Client: The target is a methyltransferase domain-containing protein from the Terrabacteria group: MLNQKGFNLWANDYDKTVQVSEEKNEYPFAGYKKILNMIFNEVMKKPQSNVLDIGFGTGVLTGKLYENGHAIDGIDFSSEMIRHAQMKMPDANLMEWDFSKGLPDSLKQKKYDFIISTYALHHLSDREKVGFIHNLLPLLSKTGKILIGDISFKNRQQLEQCKSDNLSHWDHDEFYFAADEITEALTPYGHCEYQSVSHCGGIFVITA

The starting nanobody is: EVQLVESGGGLVQAGGSLRLSCVASGISRLAFEMAWYRQPPGNERDWVATIFPDITDYADSVKGRFTVSRDNAKNTLYLQMNSLEPEDTATYYCWDFRRDIWGQGTLVTVSS

Backbone model:
């Protein structure tokens, strides 16, 4: 079970004037800051770890890990994301890659202590999620973990309830995680634990 | 179907202020992460600012002068630009990171 005790990813909170759903526990952002902070703290337990970030975006989480001495590899589909992140993390190995095509061959020879992905996998269909996660397992070191923080629900019923409650704001082009379904589908390949953080967000911890 | 449209650009004297808007259409809500970029004439596109729900980050060149904000009810992202300098002259773009969608841009010209 992950917690927020220890390090604070959000120590320099610059702009409090913008009010968003996370503070009001609303879809789709409820739990966002807590989820990222919990993943940050888990990775920080192993100093100078090897980290792969899938869909690192503008580098909010990954940049802080880099600053704290972790070795960073990352993939994102956007060349603009790569350029922006590389300026902040000159020593990071960042690669432009389309996740729907699987993993680049260059990663197949590496082992990671942590593979993280935050709010980056809900563009994959349910079947694509399982296949993609399965392909990540061989990249883990002996004690390595996959940490996924995303829009997610304990089960399909809760997902459908959230959709019904938020129909006017629901993003129909995204495929959110149903934790019981993902956990069951991953059973042949590894161990998957889920921790709800909010009514529409949580963390998966996956080991080989 | 999803479109981002910037507005609010124009000609302003150095030291002046402008407020840019980016209106999203074809979607029910703004993306989780949004950004402003700018492209000076004849140059590459440069990052200006990023906003996550209630966290902002800025390029060093604009920090303290520019403020990004969002209004989710109006599906609108804003960039307040104060103390403008001639080097701020550029076409400004908003970007939906998750959908990889760029607006068409709005030109800001800062005269000395």
């Amino acid at each position: 079970m992950l917690n927020q005790k220890g390090f604070n990813l959000w120590a320099n909170d610059y702009d409090k004037t913008v009010q968003v759903s996370e503070e009001k526990n609303e879809y789709p952002f409820a739990g966002y800051k807590k989820i990222l902070n919990m993943i940050f703290n888990e990775v920080m337990k192993k100093p100078q770890s090897n980290v792969l970030d899938i869909g690192f975006g503008t580098g909010v989480l990954t940049g802080k890990l880099y600053e704290n001495g972790h070795a960073i590899d990352g993939i994102d589909f956007s060349s603009e994301m790569i350029r922006h992140a590389q300026m902040k993390m000159p020593d990071a190995n960042l690669m432009e890659w389309d996740f729907s095509k699987g993993l680049p061959d260059s990663l197949k020879q590496k082992k990671y202590d942590f593979i993280i992905s935050t709010y980056a996998l809900h563009h994959l269909s349910d079947r694509e999620k399982v296949g993609f996660i399965h392909n990540l397992l061989p990249l883990l070191s002996k004690t390595g973990k996959i940490l996924i923080g995303d829009i997610s629900f304990k089960n399909r019923q809760q997902l459908e309830q959230c959709k019904s409650d938020n129909l006017s704001h629901w993003d129909h082009d995204e495929f959110y995680f149903a934790a019981d379904e993902i956990t069951e589908a991953l059973t042949p390949y590894g161990h998957c634990e889920y921790q709800s953080v909010s009514h529409c967000g949580g963390i998966f911890v996956i080991t080989a | 179907e999803v479109q981002l449209v910037e507005s609010g650009g124009g000609l302003v004297q150095a030291g002046g202020s402008l407020r840019l808007s980016c209106v999203a259409s074809g979607i029910s809500r703004l993306a989780f992460e949004m950004a402003w970029y700018r492209q000076p004439p004849g140059n590459e596109r440069d990052w200006v600012a990023t906003i996550f729900p209630d966290i902002t980050d800025y390029a060093d060149s604009v920090k303290g002068r520019f403020t990004v904000s969002r209004d989710n009810a109006k599906n609108t992202l804003y960039l307040q630009m104060n103390s403008l300098e001639p080097e701020d002259t550029a076409t400004y773009y908003c970007w939906d990171f998750r959908r990889d969608i760029w607006g068409q841009g709005t030109l800001v010209t800062v005269s000395s």

Consultant: Everything I say about structures and binding comes from computational prediction, not measurement.

Client: The first trial is F52L/T56I/F97Q, written F52->L/T56->I/F97->Q and numbered sequentially along each chain. Binder F52 lies against target Y32 and V60, T56 grazes target D15, and F97 rests on target G57 and M81. Would this bind better or worse than the starting design?

Consultant: Worse, by prediction, so the starting design remains our template, the best so far. No reliable pose emerges. Removing aromatic rings from both CDR2 and CDR3 may cost too much packing, but the mutations can't be separated.

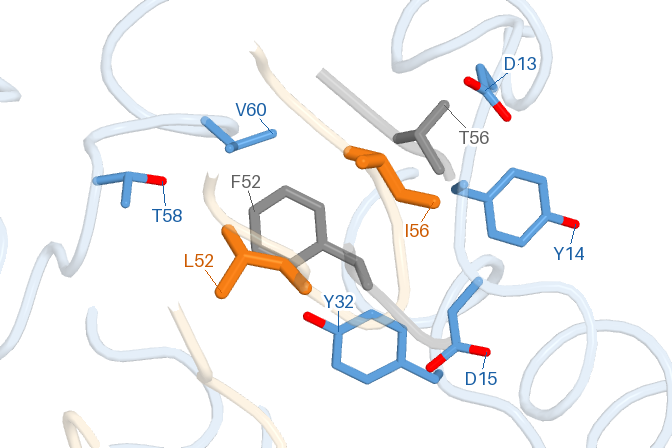
F52->L/T56->I near target D15, Y32 and V60, with old side chains gray, new ones orange and target residues blue. Only one of the repeated predictions is pictured each time, with dashes for its possible hydrogen bonds; a bond that most other predictions lack is treated as absent in the text.

Client: Next is F52->L/R98->S. R98, in CDR3, only brushes target F77, Y119, A120 and H123. How well does this bind?

Consultant: Probably less well than before; again the model can't place it with confidence. Both trials share L52, which makes it a suspect, though it is never tested alone.

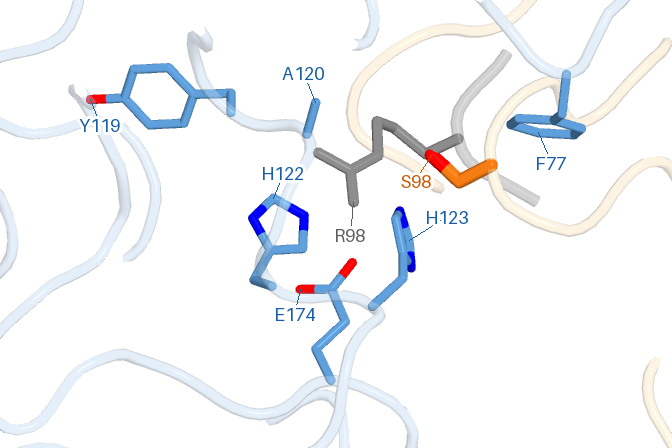
R98->S near target F77, Y119, A120 and H123.

Client: Does E33->A/R98->H weaken the interaction? E33, in CDR1, makes only glancing contact with target T58.

Consultant: Yes, it is predicted to weaken it, and the pose is uncertain. The faint original contacts don't explain why.

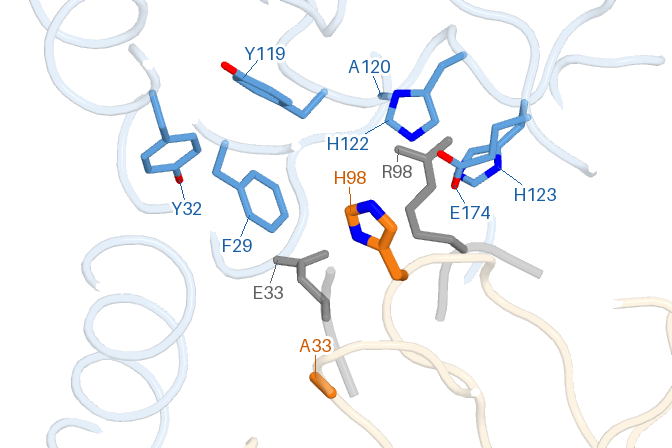
E33->A/R98->H near target F29, Y32, Y119 and H123.

Client: I'm worried F52->D/T56->S might wreck binding, with a charge replacing the ring beside target Y32 and V60. Should I be?

Consultant: No, it should enhance predicted binding, and this becomes the template. D52 hydrogen-bonds to target Y32 and T58, while S56 finds no lasting partner. The pose shifts: binder F32 gains target P28, H122 and I151, and binder W95 leaves target S78 and M81. The tyrosine and threonine hydroxyls plausibly suit a carboxylate, which can accept hydrogen bonds as phenylalanine and leucine side chains cannot.

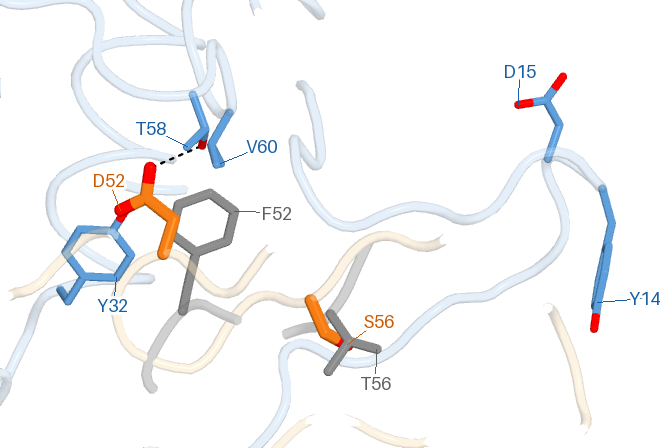
F52->D/T56->S near target D15, Y32, T58 and V60.

Client: In S28->Y/D57->Y, CDR1's S28 currently hydrogen-bonds to the backbone of target W170, and CDR2's D57 forms a salt bridge with target K88. Better or worse than the template?

Consultant: Far worse in the prediction, with no dependable pose. Tyrosine can't keep the salt bridge, and either ring may crowd a site that held a small residue.

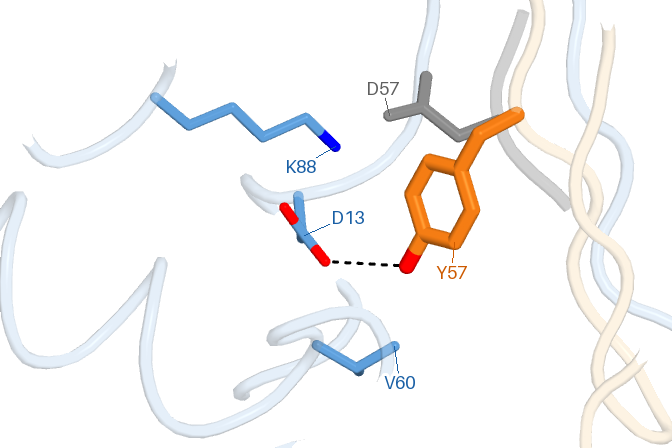
D57->Y near target D13, V60 and K88.

Client: Then F32->I/E33->L, both in CDR1. F32 nestles among target P28, F29, Y119, H122 and I151, and E33 lies along target T58 and M81. How does it fare?

Consultant: It probably binds much less well, and no convincing complex forms. In this pose, isoleucine may be unable to replace the ring's broad contact.

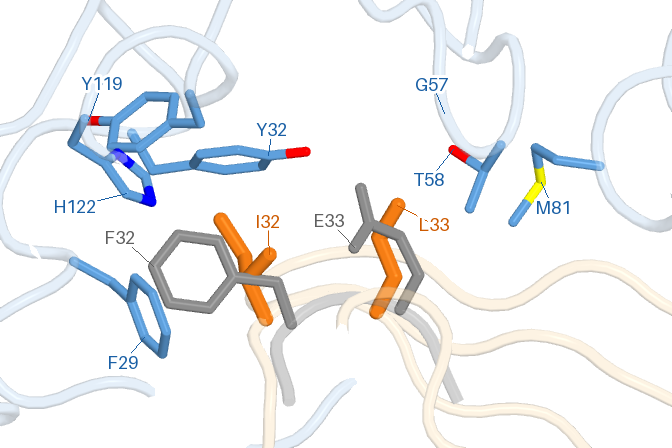
F32->I/E33->L near target F29, T58, M81, Y119 and H122.

Client: Does S28->A/D54->E weaken the interaction? S28 has that bond to target W170, and CDR2's D54 just skims target F29.

Consultant: No, the predicted interaction is essentially unaffected, and the template stays. A28 leans on target H169. E54 hydrogen-bonds to target S21 and reaches target E23, Y32 and K33, but binder R29 loses its salt bridge to target D171. Gains and losses may cancel.

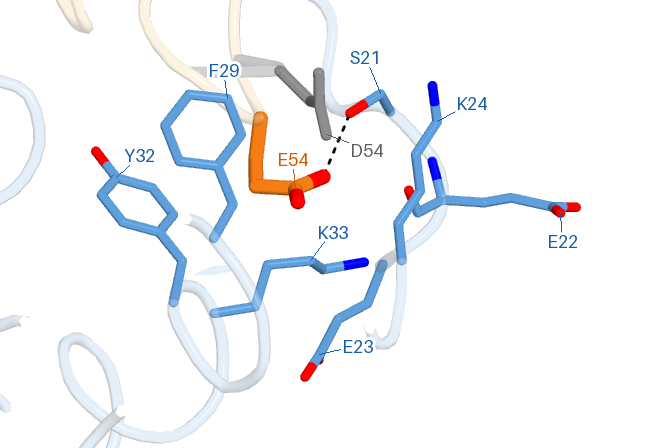
D54->E near target S21, E23, Y32 and K33.

Client: Should I worry about F32->I/E33->L/D57->E? That is the same CDR1 pair, plus a longer acid where D57 pairs with target K88.

Consultant: Yes, binding is predicted to worsen sharply, again without a trustworthy pose. E57 doesn't rescue the pair on this template.

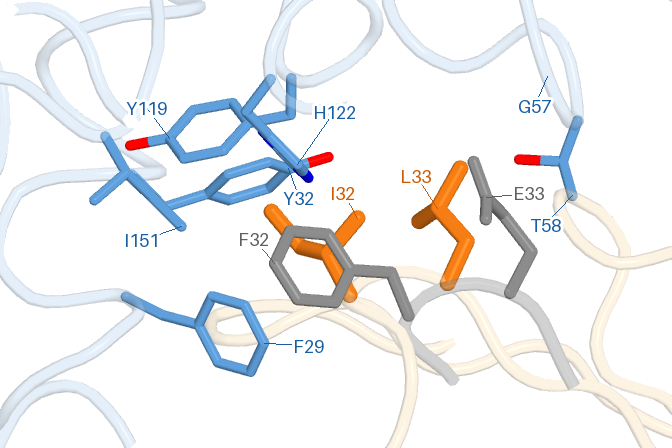
F32->I/E33->L near target F29, Y32, T58, Y119 and I151.

Client: What about E33->L/D54->G/D57->E? The old residues touch target T58 and M81, F29 faintly, and K88, respectively. Better or worse?

Consultant: Better, as modelled, and it is the new template. L33 keeps target T58 and M81, and E57 keeps the salt bridge. G54 bonds backbone to backbone with target S21, as binder Y58 now does with target T17, although binder F32 loses target P28, H122 and I151. Glycine's flexibility may let CDR2 lie alongside the target's chain like an added strand, but the credit is shared.

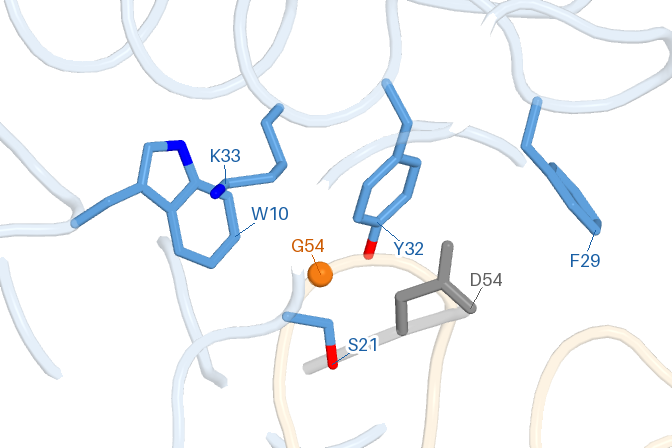
D54->G near target W10, S21, F29 and Y32.

Client: Now I55->Y/Y58->G, in CDR2. I55 sits among target W10, V18, V20 and V60. Y58 lies against target T17, bonds to its backbone and hydrogen-bonds to target Q19. How well does this bind?

Consultant: Probably less well than before. Y55 touches target W10, T58 and V60 but leaves the other valines, and G58 hardly reaches the target. The backbone bonds from binder G54 and S56 to target S21 and Q19 disappear. I suspect tyrosine fits this hydrophobic pocket poorly and displaces the loop.

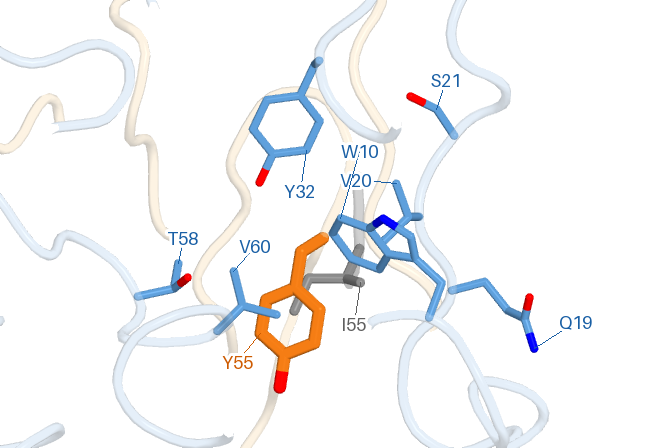
I55->Y near target W10, V20, T58 and V60.

Client: Does F32->I/F97->Y weaken the interaction? F32 now touches target F29, and F97 lies over target F77, S78 and M81.

Consultant: No, the predicted interaction tightens, and both mutations join the template. I32 contacts target F29 and Y119. Y97 keeps the ring's contacts and adds a hydrogen bond to target D76, a natural partner for a hydroxyl. I32 appeared in much poorer designs earlier, so its effect seems to depend on its surroundings.

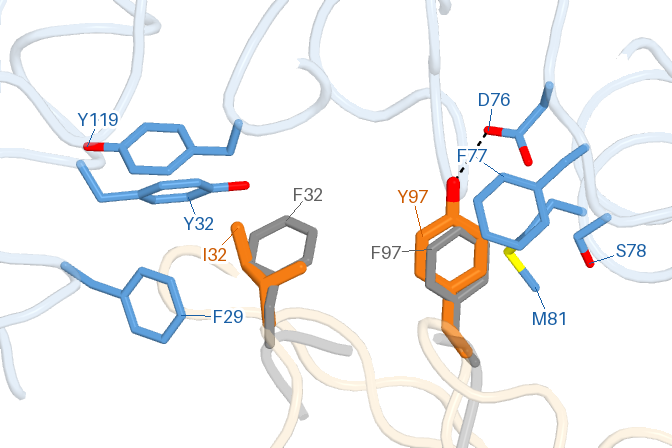
F32->I/F97->Y near target F29, D76, F77, M81 and Y119.

Client: I'm worried about G54->D/S56->T/Y97->F. In this template's model, G54 and S56 pair with the backbone of target V20 and V18, and Y97 bonds to target D76. Should I be?

Consultant: Yes, predicted binding falls steeply and the pose is unresolved. These reversions remove glycine's flexibility and the hydroxyl facing target D76. They also recreate the combination of I32 with D54 and F97 that fared badly before, suggesting I32 needs G54, Y97 or both.

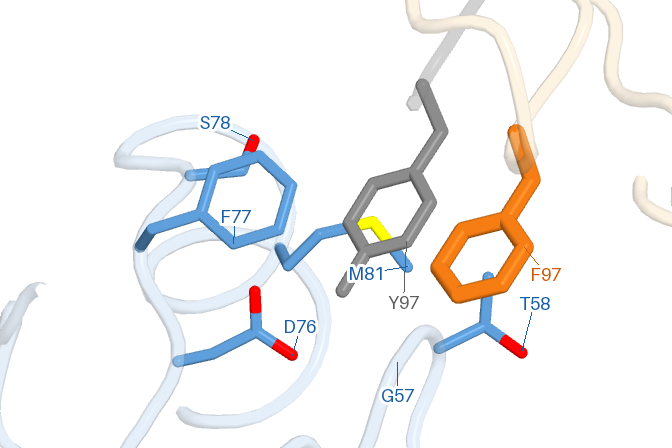
Y97->F near target D76, F77, S78 and M81.

Client: Next, T50->M/D100->N. CDR2's T50 touches target T58, while CDR3's D100 has no consistent partner. Better or worse?

Consultant: The prediction is better, so we carry both forward. M50 keeps target T58 and extends to target M81 and H84, probably because a long, flexible, nonpolar side chain fills that space. N100 makes no lasting contact, but binder R98 gains a bond to the backbone of target D173. Removing a negative charge near that acidic loop could also help.

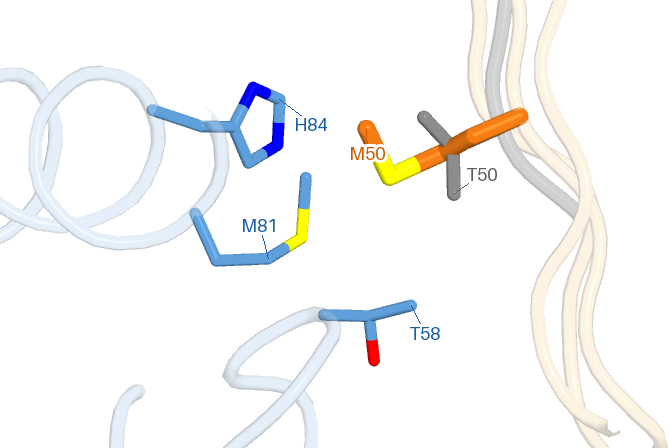
T50->M near target T58, M81 and H84.

Client: How well does it bind after M50->N/E57->D? M50 has the contacts you just described. E57 touches target V18, hydrogen-bonds to target H84 and pairs with target K88.

Consultant: Probably less well. N50 reaches only target T58. D57 keeps target V18 and K88 but loses H84, and binder D52 lets go of target T58. Both replacements seem too short to reach the helix around target H84 as well as before.

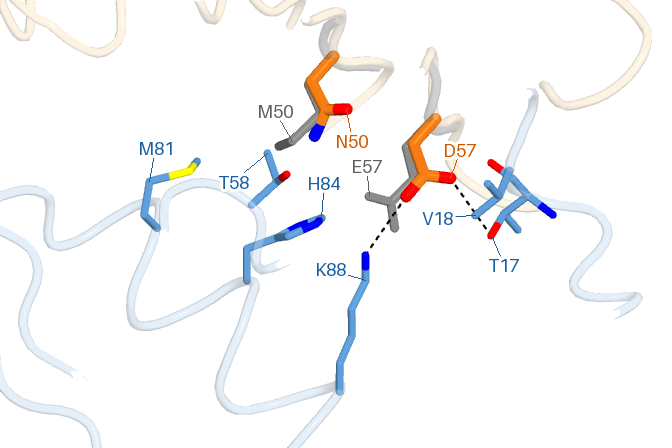
M50->N/E57->D near target V18, T58, M81, H84 and K88.

Client: Does S56->A/R98->Y weaken the interaction? S56 pairs with the backbone of target Q19. R98 forms salt bridges with target D171 and E174, besides its bond to target D173.

Consultant: Yes, the model says it does. A56 pairs with target V18 instead, and binder G54 slips from target S21 to V20. Y98 turns to target F77, and binder R29 also loses target D171. The acidic loop probably prefers a positive charge at 98, though the slipped pairing may contribute.

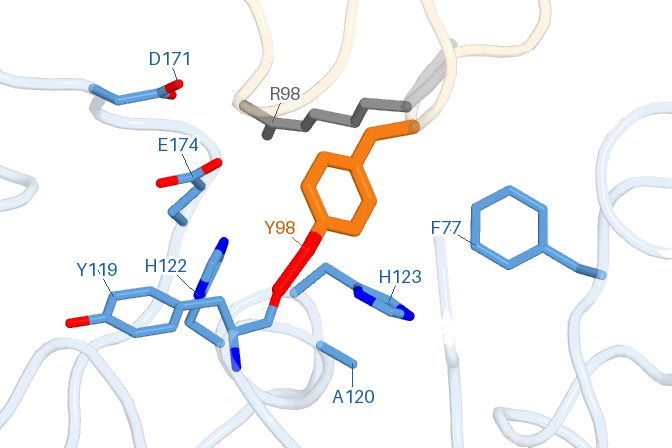
R98->Y near target F77, H123, D171 and E174.

Client: Might L33->F/E57->Y/Y97->L wreck binding? L33 lies on target G57 and T58, E57 engages target V18, H84 and K88, and Y97 covers target D76, F77, S78 and M81.

Consultant: Yes, it is predicted to be far worse. F33 adds target M81, but L97 keeps only that methionine. Y57 lies against target T58, V60 and K88, with neither the salt bridge nor the bond to H84. Nonpolar contact apparently can't replace the polar bonds lost at 57 and 97.

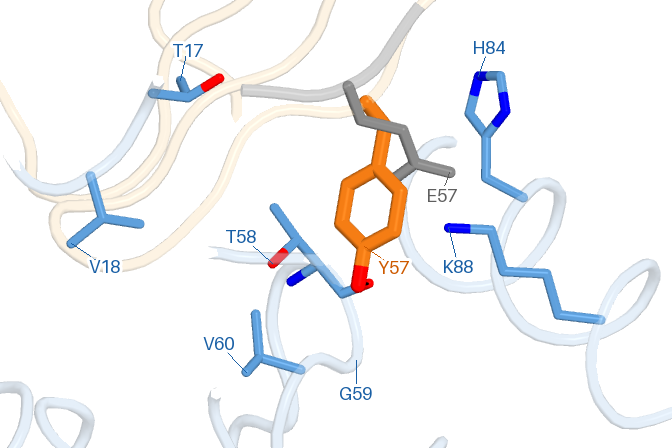
E57->Y near target V18, T58, V60, H84 and K88.

Client: And S56->T/Y58->G/R99->E? S56 and Y58 pair with the backbone of target Q19 and T17, Y58 also leans on Q19, and CDR3's R99 forms a salt bridge with target D171. Better or worse?

Consultant: Neither; it is predicted to be about the same, so the template stands. T56 and G58 keep the backbone bonds, which need no particular side chain. E99 has no stable partner, and binder R98 loses some contact with target D173 and E174, at little apparent cost. Since G58 is tolerated here, Y55 looks the likelier cause of that earlier decline.

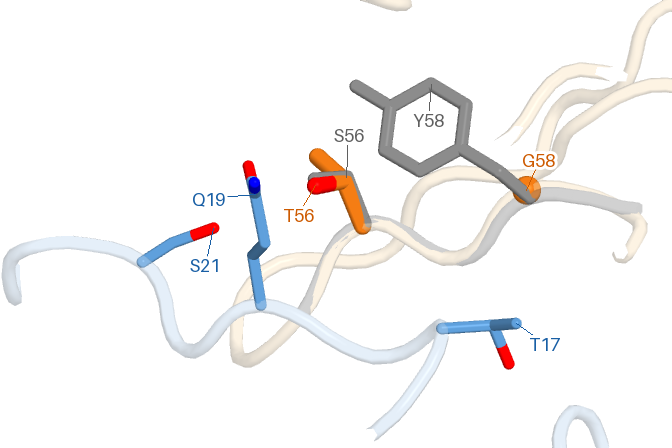
S56->T/Y58->G near target T17, Q19 and S21.

Client: Which design is best overall?

Consultant: The one carrying F32->I/E33->L/T50->M/F52->D/D54->G/T56->S/D57->E/F97->Y/D100->N. It is predicted to bind far better than the starting design, with a confidently modelled interface.

Its sequence is: EVQLVESGGGLVQAGGSLRLSCVASGISRLAILMAWYRQPPGNERDWVAMIDPGISEYADSVKGRFTVSRDNAKNTLYLQMNSLEPEDTATYYCWDYRRNIWGQGTLVTVSS

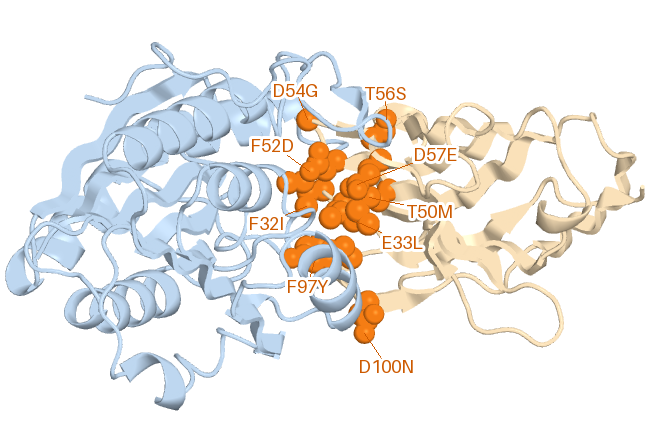
The whole final complex, with the target pale blue, the binder pale orange and side chains that differ from the start as orange spheres.

Client: So what does this target want from a binder?

Consultant: The predictions favor a CDR2 that pairs its backbone with target T17, Q19 and S21, with glycine at binder 54 and isoleucine at 55 tucked among target W10, V18, V20 and V60. Around it, they favor aspartate at 52 for the hydroxyls of target Y32 and T58, methionine at 50 for target M81 and H84, and glutamate at 57 to reach target H84 and K88.

In CDR3, they favor tyrosine at 97 for target D76 and arginine at 98, which joins binder R29 in facing target D171 and E174. In CDR1, aliphatic residues suit 32 and 33, against target F29, Y119 and T58, provided I32 comes with G54 and Y97. Binder positions 56, 58 and 99 look more forgiving.

They argue against leucine at 52, tyrosine at 55 or 57, shortening 50 and 57 together, and giving up the ring at 97 or the arginine at 98. Every trial changed several residues, so each preference for a single position remains an inference.